Engineer: The target is large ribosomal subunit protein uL11 from the Asgard group: MSADMETVSLLVDAGEAKPSGALAPALGPLGLNLGKVIADINKETLTFKGMKVPVSIVVDKATKEYTIEVGLPPTSALVLNEIGLSKGGGLAGTEVVGNLTFEQVLNVAKAKRSDLLAASLKAAAKEVLGTTVSMGITTEGEDPRAIQKRIDAGDFDSQIKKAESN

The starting nanobody is: EVQLVESGGGLVKPGGSLRLSCAASGFTFSLNNMAWFRQAPGKEREFVSKIFLLGSTQYADSVKGRFTISRDNAKNSLYLQMNSLRAEDTAVYYCARVPFGRRPWNNIWGQGTLVTVSS

The predicted pose of the binder on its target:
């Protein structure tokens, strides 16, 4: 409702934001206590440490009060989170390193749909599966490319329709 | 300050049901994975169930089909519905905030709520 609000959006190194780089120029014109804002960003993003995450700082220009809104991490990080793997943990070798259910694929697809620019949830699900190919992660115990073909064949249409209705 | 406060524990007969709640504050609840763990007398704390920030769930084999984890992001609350309770479910149950990935040493824990299943 405030007519005097300003939003600054940028990517930050979660839990490790510093007053250098892009943060100082983006935040300096707002007249905020840079050290406090950075500390608050790090507190709010700590759960995503090791990743770049989108952050929006919504500032009331008159009062200099602000809120910090943290966006979702990349699709690959959300996939790793769904199966309980760390970003760089003990994943090694040439074998399959994890498995998703199709429900988990849809959860990621719904969360990232606008970021993936997909025309439909069906299309977003195929994009999530595409990401999993390079990660060594199966879906329903099958190769993600095989699941993509099954999506095209309509095998998951009822599940997709249910997920779209929320 | 991060706080997790469990409630809903108590004494119940085998085959009975209880619903545990965990009220969370001091962090953005909707951006965090949440879990239940339990610790029986004389045993190590063990995993019970986890709900991911996007809603996917995991369960220990010993509770599958009997326990249901859920969350209400608008109320900053985590729940555990426990049905068909058995004597071996007797434990202190802990709510936990689980960091992204596999970082169990960084869990934030509640104080626990006691569940006793006894005839």

How does it sit on the target?

Analyst: It has no reliably predicted placement. The structures and binding effects here are model predictions, so experiments might show otherwise. Numbering is sequential along each chain, with no antibody scheme.

Engineer: How do R102G and R103T, in CDR3, change binding?

Analyst: They boost predicted binding, and this candidate becomes the parent for further edits. The nanobody now has a defined placement, though neither new residue keeps a target contact. Shedding two bulky positive side chains may let the loop settle.

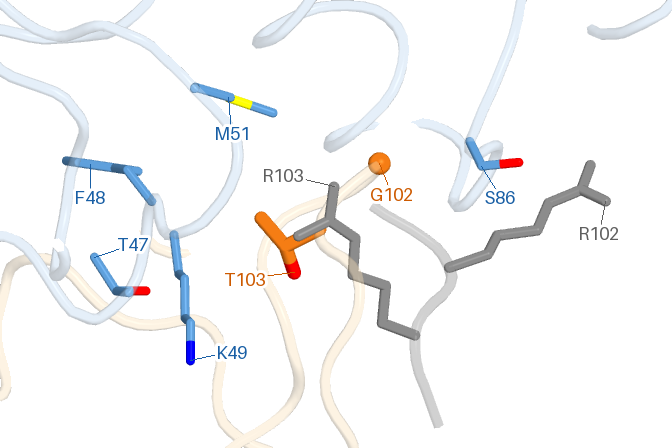
R102G and R103T with target T47, F48, K49 and M51, showing old side chains in gray, new ones in orange and target residues in blue. Only one of the repeated predictions is pictured each time, with dashes for its possible hydrogen bonds; the text goes by what most predictions agree on, which may be fewer bonds.

Engineer: What happens with F52D in CDR2 and F100K in CDR3?

Analyst: Predicted binding gets much weaker. In the parent, binder F52 rests against target N81 and E82, while binder F100 nestles among target F48, M51, P73, A77, L78 and N81. With both rings replaced by charges, no dependable placement remains. Lysine probably suits that largely nonpolar patch poorly, but either edit could be responsible.

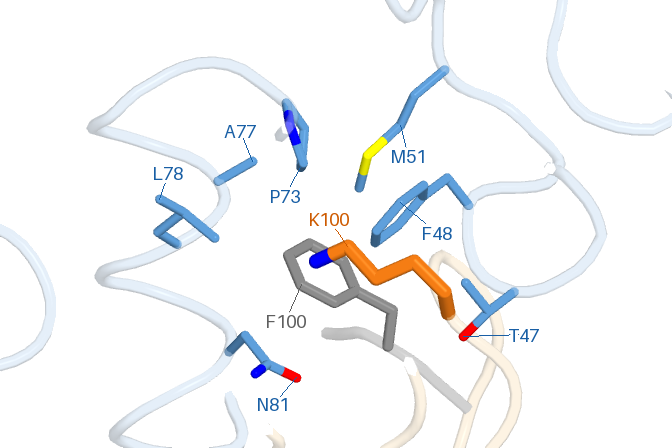
F100K overlaid on the parent's pose, with target F48, M51, P73 and L78.

Engineer: Do G55I in CDR2 and G102A in CDR3 weaken or strengthen binding?

Analyst: They weaken it sharply in the prediction, leaving the placement uncertain. Binder G55 only grazes target N107, and binder G102 has no lasting contact, so contacts explain little. One or both loops may need glycine's small size or flexibility.

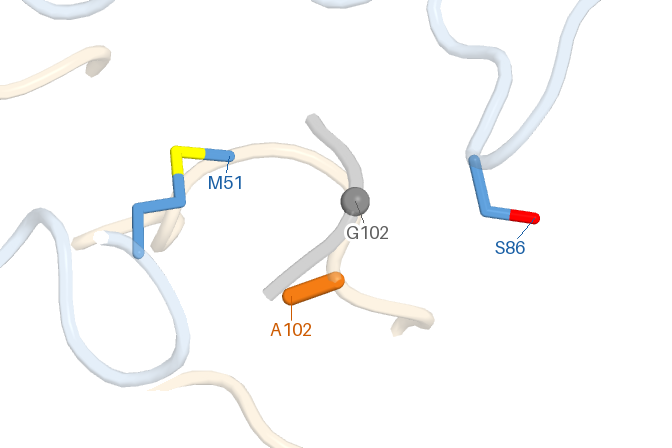
G102A overlaid on the parent's pose, with target M51 and S86.

Engineer: How do F100L and G102Q change binding?

Analyst: They erode predicted binding, and no clear pose emerges. Leucine stays hydrophobic but may fill the patch around target F48 and M51 less well than a ring. The glutamine could also contribute.

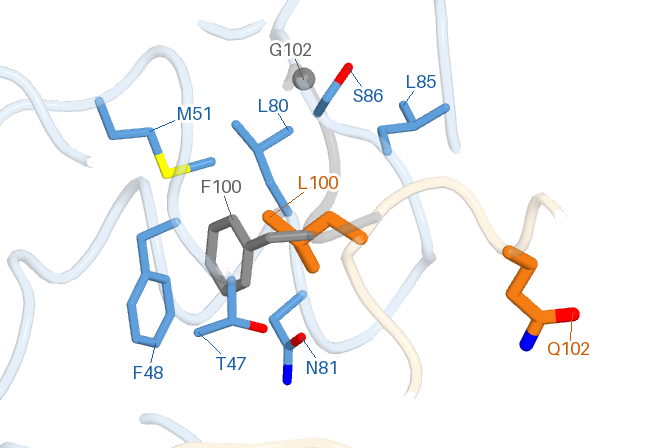
F100L and G102Q with target F48, M51, N81 and S86.

Engineer: What if we go with L53F in CDR2 and W105E in CDR3?

Analyst: Predicted binding is roughly unchanged, so the parent stays. Binder L53 touches target F48, and phenylalanine also reaches target L78 and N81. Neither residue at binder position 105 holds a contact. Binder F100 gains a backbone hydrogen bond to target T47, while binder G101 loses one to target N81, so the changes may cancel.

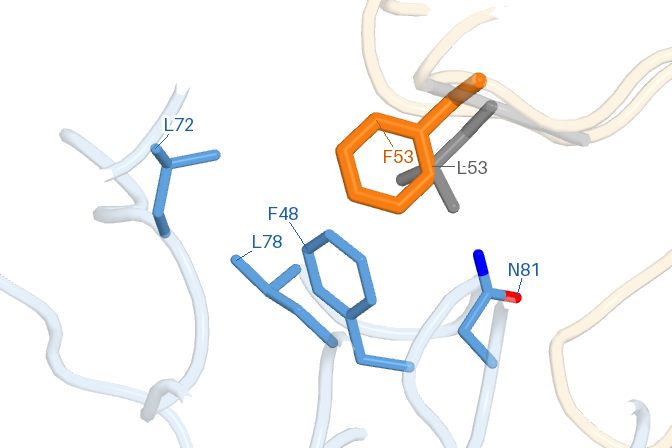
L53F with target F48, L72, L78 and N81.

Engineer: Do L31N in CDR1 and S56P in CDR2 weaken or strengthen binding?

Analyst: They are predicted to weaken it greatly, with no settled pose. Binder L31 lies against target F48 and V70 and makes a backbone hydrogen bond to target T47. Binder S56 hydrogen-bonds to target E82 and N107. Asparagine is more polar than leucine, and proline lacks serine's hydrogen-bond donors, so both edits plausibly cost something.

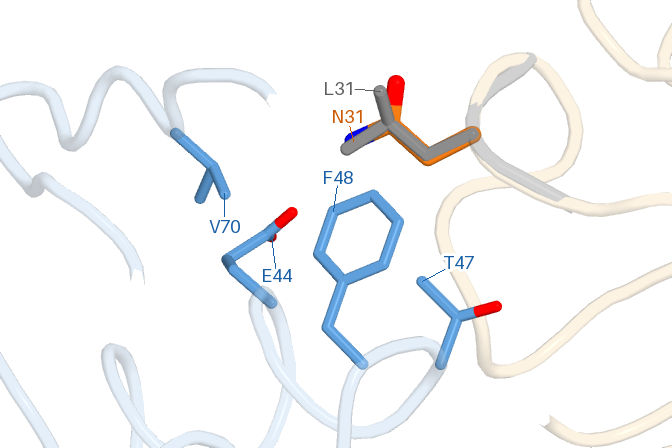
L31N overlaid on the parent's pose, with target T47, F48 and V70.

Engineer: What do N33H in CDR1 and L54I in CDR2 do to binding?

Analyst: They erode modelled binding severely, and the placement becomes unreliable. Binder N33 hydrogen-bonds to target N81, and binder L54 fits against the target's helical L78, N107, V108 and A111. Histidine is larger and isoleucine branches nearer the backbone, so either might spoil a close fit.

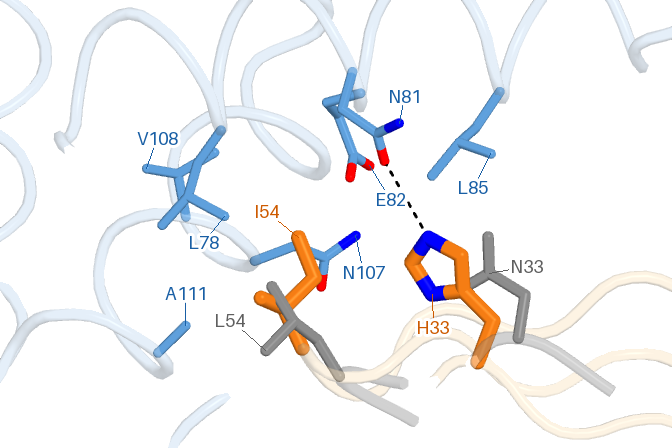
L54I and N33H with target L78, N81, N107 and V108.

Engineer: What happens with L54Y alone?

Analyst: Predicted binding gets much weaker, without a trustworthy pose. Tyrosine is probably too large or polar for leucine's place beside target L78 and V108.

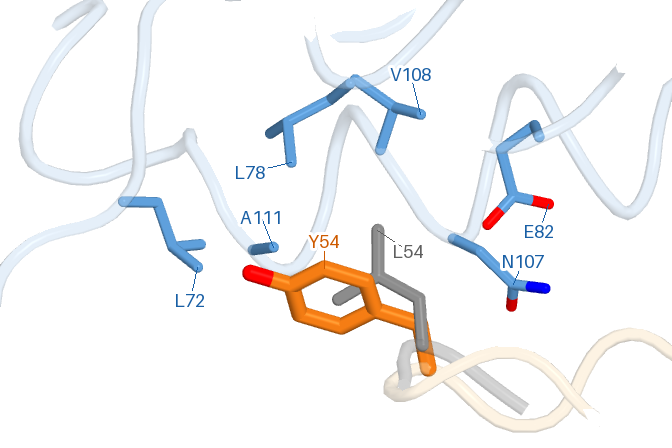
L54Y overlaid on the parent's pose, with target L78, N107, V108 and A111.

Engineer: Does L54E weaken or strengthen binding?

Analyst: It greatly weakens predicted binding, again leaving no clear placement. Glutamate would bring a charge into leucine's mostly nonpolar site, near the target's acidic E82, which is likely costly.

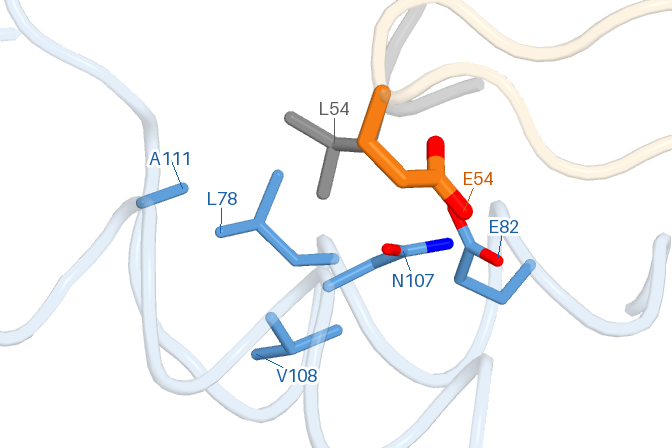
L54E overlaid on the parent's pose, with target L78, E82 and V108.

Engineer: How does F52G change binding?

Analyst: It boosts predicted binding greatly, and this candidate becomes the parent. The ring's contacts with target N81 and E82 go, and glycine merely brushes target L85. The nanobody shifts, bringing its N33 and K50 against target L85 and its Q58 against target S86, while its L54 leaves target A111. The ring may have been obstructing a better fit.

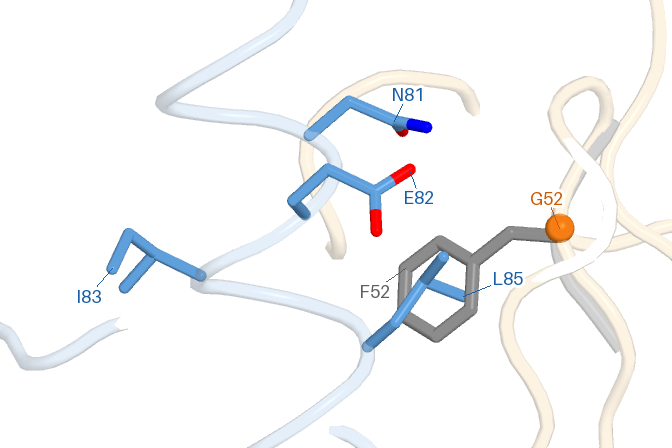
F52G with target N81, E82, I83 and L85.

Engineer: What happens with T28N in CDR1 and G101R in CDR3?

Analyst: Predicted binding improves, and both edits carry forward. Binder position 28 loses its hydrogen bond to target E44. The arginine keeps glycine's backbone bond to target N81 and adds packing against target L80 and N81. Binder L54 regains target A111, binder P104 meets target K49, and binder W105 hydrogen-bonds to the backbone of target L46. The added contacts may explain the gain, though the two edits aren't separated.

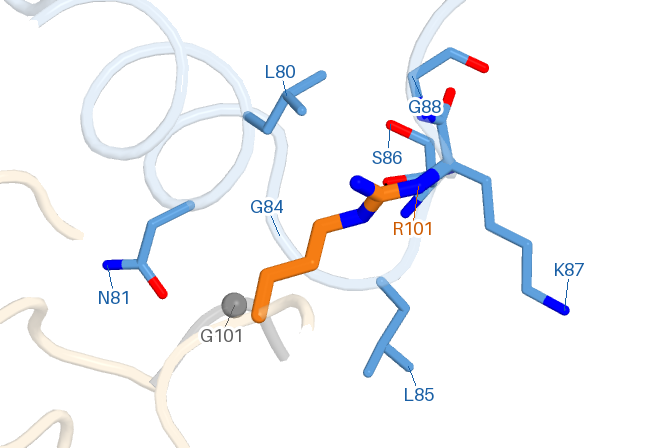
G101R with target L80, N81, G84 and L85.

Engineer: Does N33L weaken or strengthen binding?

Analyst: It weakens predicted binding drastically, and the pose is no longer dependable. Leucine is about asparagine's size but cannot make its side-chain hydrogen bonds, which suggests that the link to target N81 matters.

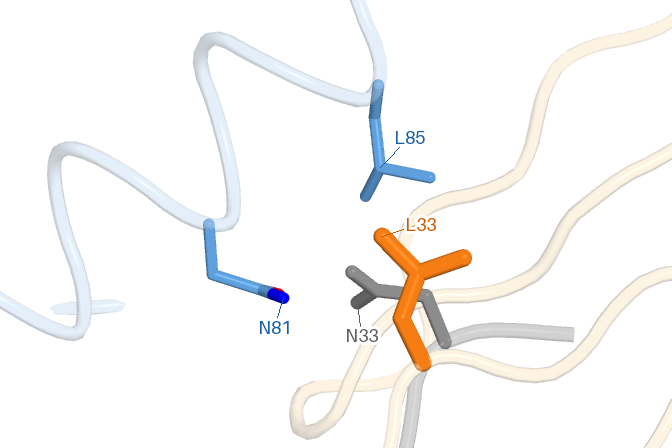
N33L with target N81 and L85.

Engineer: How does T103W change binding?

Analyst: It erodes computed binding. In this parent, binder T103 leans on target F48, whereas tryptophan lies against target L91. Binder P104 loses target K49 and binder W105 loses target L46, suggesting that the bulk pulls this stretch of CDR3 out of place.

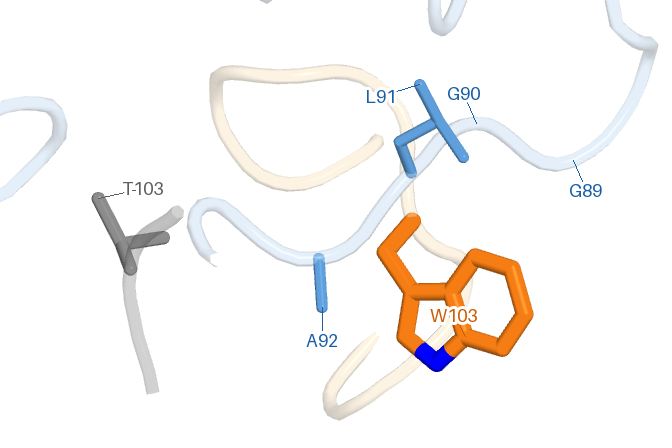
T103W with target G90, L91 and A92, the parent overlaid on the new pose.

Engineer: What if we go with L54G?

Analyst: Binding is expected to get much weaker, with no reliable placement. Glycine leaves no side chain to pack against target L78, N107, V108 and A111. Taken with tyrosine and glutamate, this suggests a need for leucine's shape and hydrophobicity.

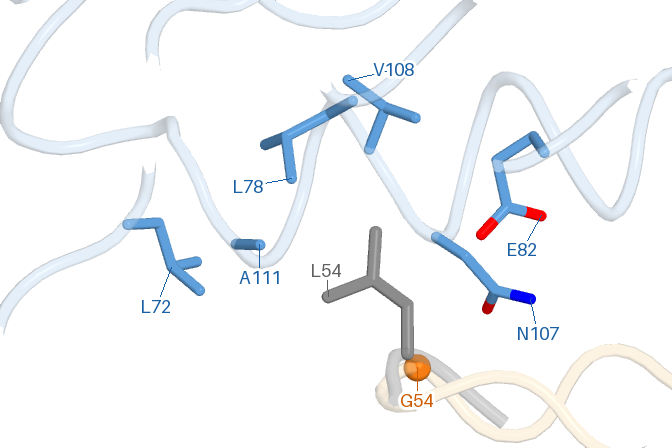
L54G overlaid on the parent's pose, with target L78, N107, V108 and A111.

Engineer: Do R101G and W105E weaken or strengthen binding?

Analyst: They weaken predicted binding. Glycine keeps the backbone bond to target N81 but loses arginine's packing, and glutamate gives up tryptophan's contacts with target L46 and K49. The pose shifts, and binder T103 and P104 leave target F48 and K49. New contacts from binder F47 to target G89 and binder K50 to the target K87 backbone apparently don't compensate.

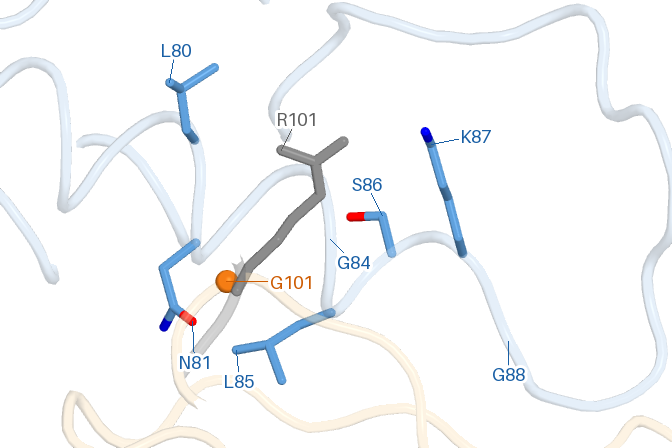
R101G with target L80, N81, L85 and K87.

Engineer: What do L54H and F100Q do to binding?

Analyst: They erode predicted binding severely, leaving the pose unresolved. Both put polar groups where hydrophobic side chains meet target L78 and its neighbours. That probably disrupts packing, though each edit's share is unknown.

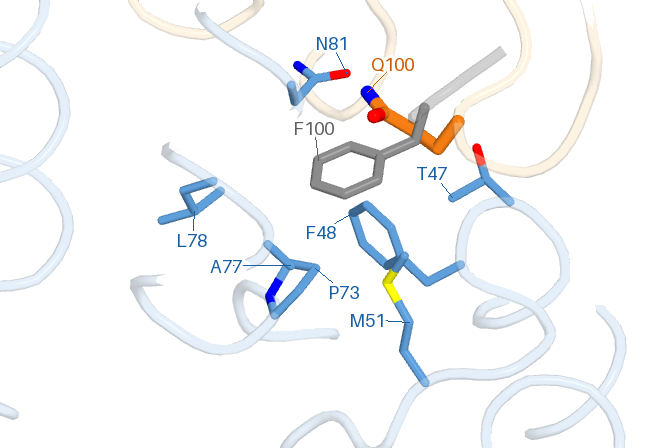
F100Q overlaid on the parent's pose, with target F48, M51, P73 and L78.

Engineer: What happens with T103R?

Analyst: Predicted binding gets weaker. Threonine's contact with target F48 gives way to a glancing one with target A92. Binder N28 gains a hydrogen bond to target E44, but binder P104 and W105 lose target K49 and L46, respectively. As with tryptophan, a large side chain seems to displace the loop.

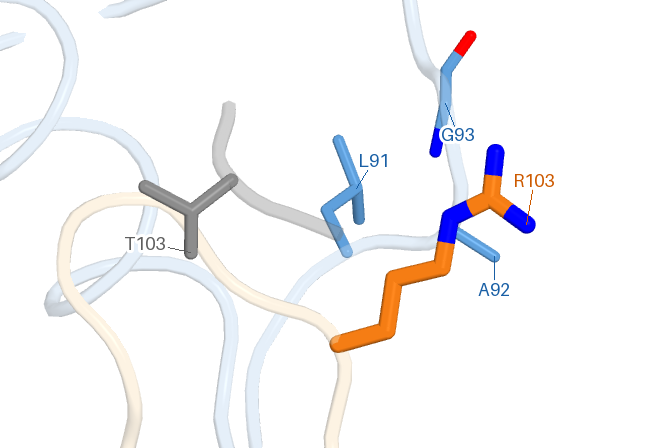
T103R with target L91, A92 and G93, the parent overlaid on the new pose.

Engineer: Which candidate is best overall?

Analyst: The one carrying T28N, F52G, G101R, R102G and R103T. It is predicted to bind far better than the start, with a confidently modelled interface: EVQLVESGGGLVKPGGSLRLSCAASGFNFSLNNMAWFRQAPGKEREFVSKIGLLGSTQYADSVKGRFTISRDNAKNSLYLQMNSLRAEDTAVYYCARVPFRGTPWNNIWGQGTLVTVSS

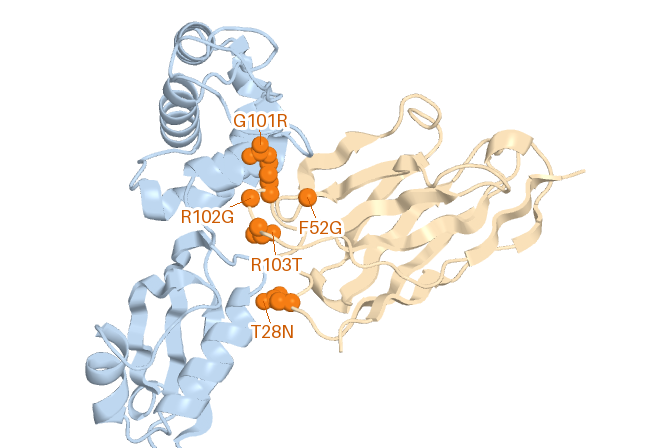
The final complex, with the target pale blue, the binder pale orange and side chains that differ from the start as orange spheres.

Engineer: What does this target want from a binder?

Analyst: The predictions favor two hydrophobic anchors: binder L54 against target L78, V108 and A111, and binder F100 in the patch around target F48, M51 and P73. Binder L31 and L53 add cover on target F48. Small polar residues supply hydrogen bonds, from binder N32 to target T47, binder N33 to target N81, and binder S56 to target E82 and N107. Binder R101 packs along target L80 and N81, while binder P104 and W105 together hold target K49 and L46.

They also favor glycine at binder position 52 and a compact threonine at 103. They disfavor bulk at 103, losing the hydrogen bond at 33, and every replacement tried for binder L54. Keeping binder L31, G55, S56, F100 and G102 also looks preferable, though that evidence comes only from paired edits.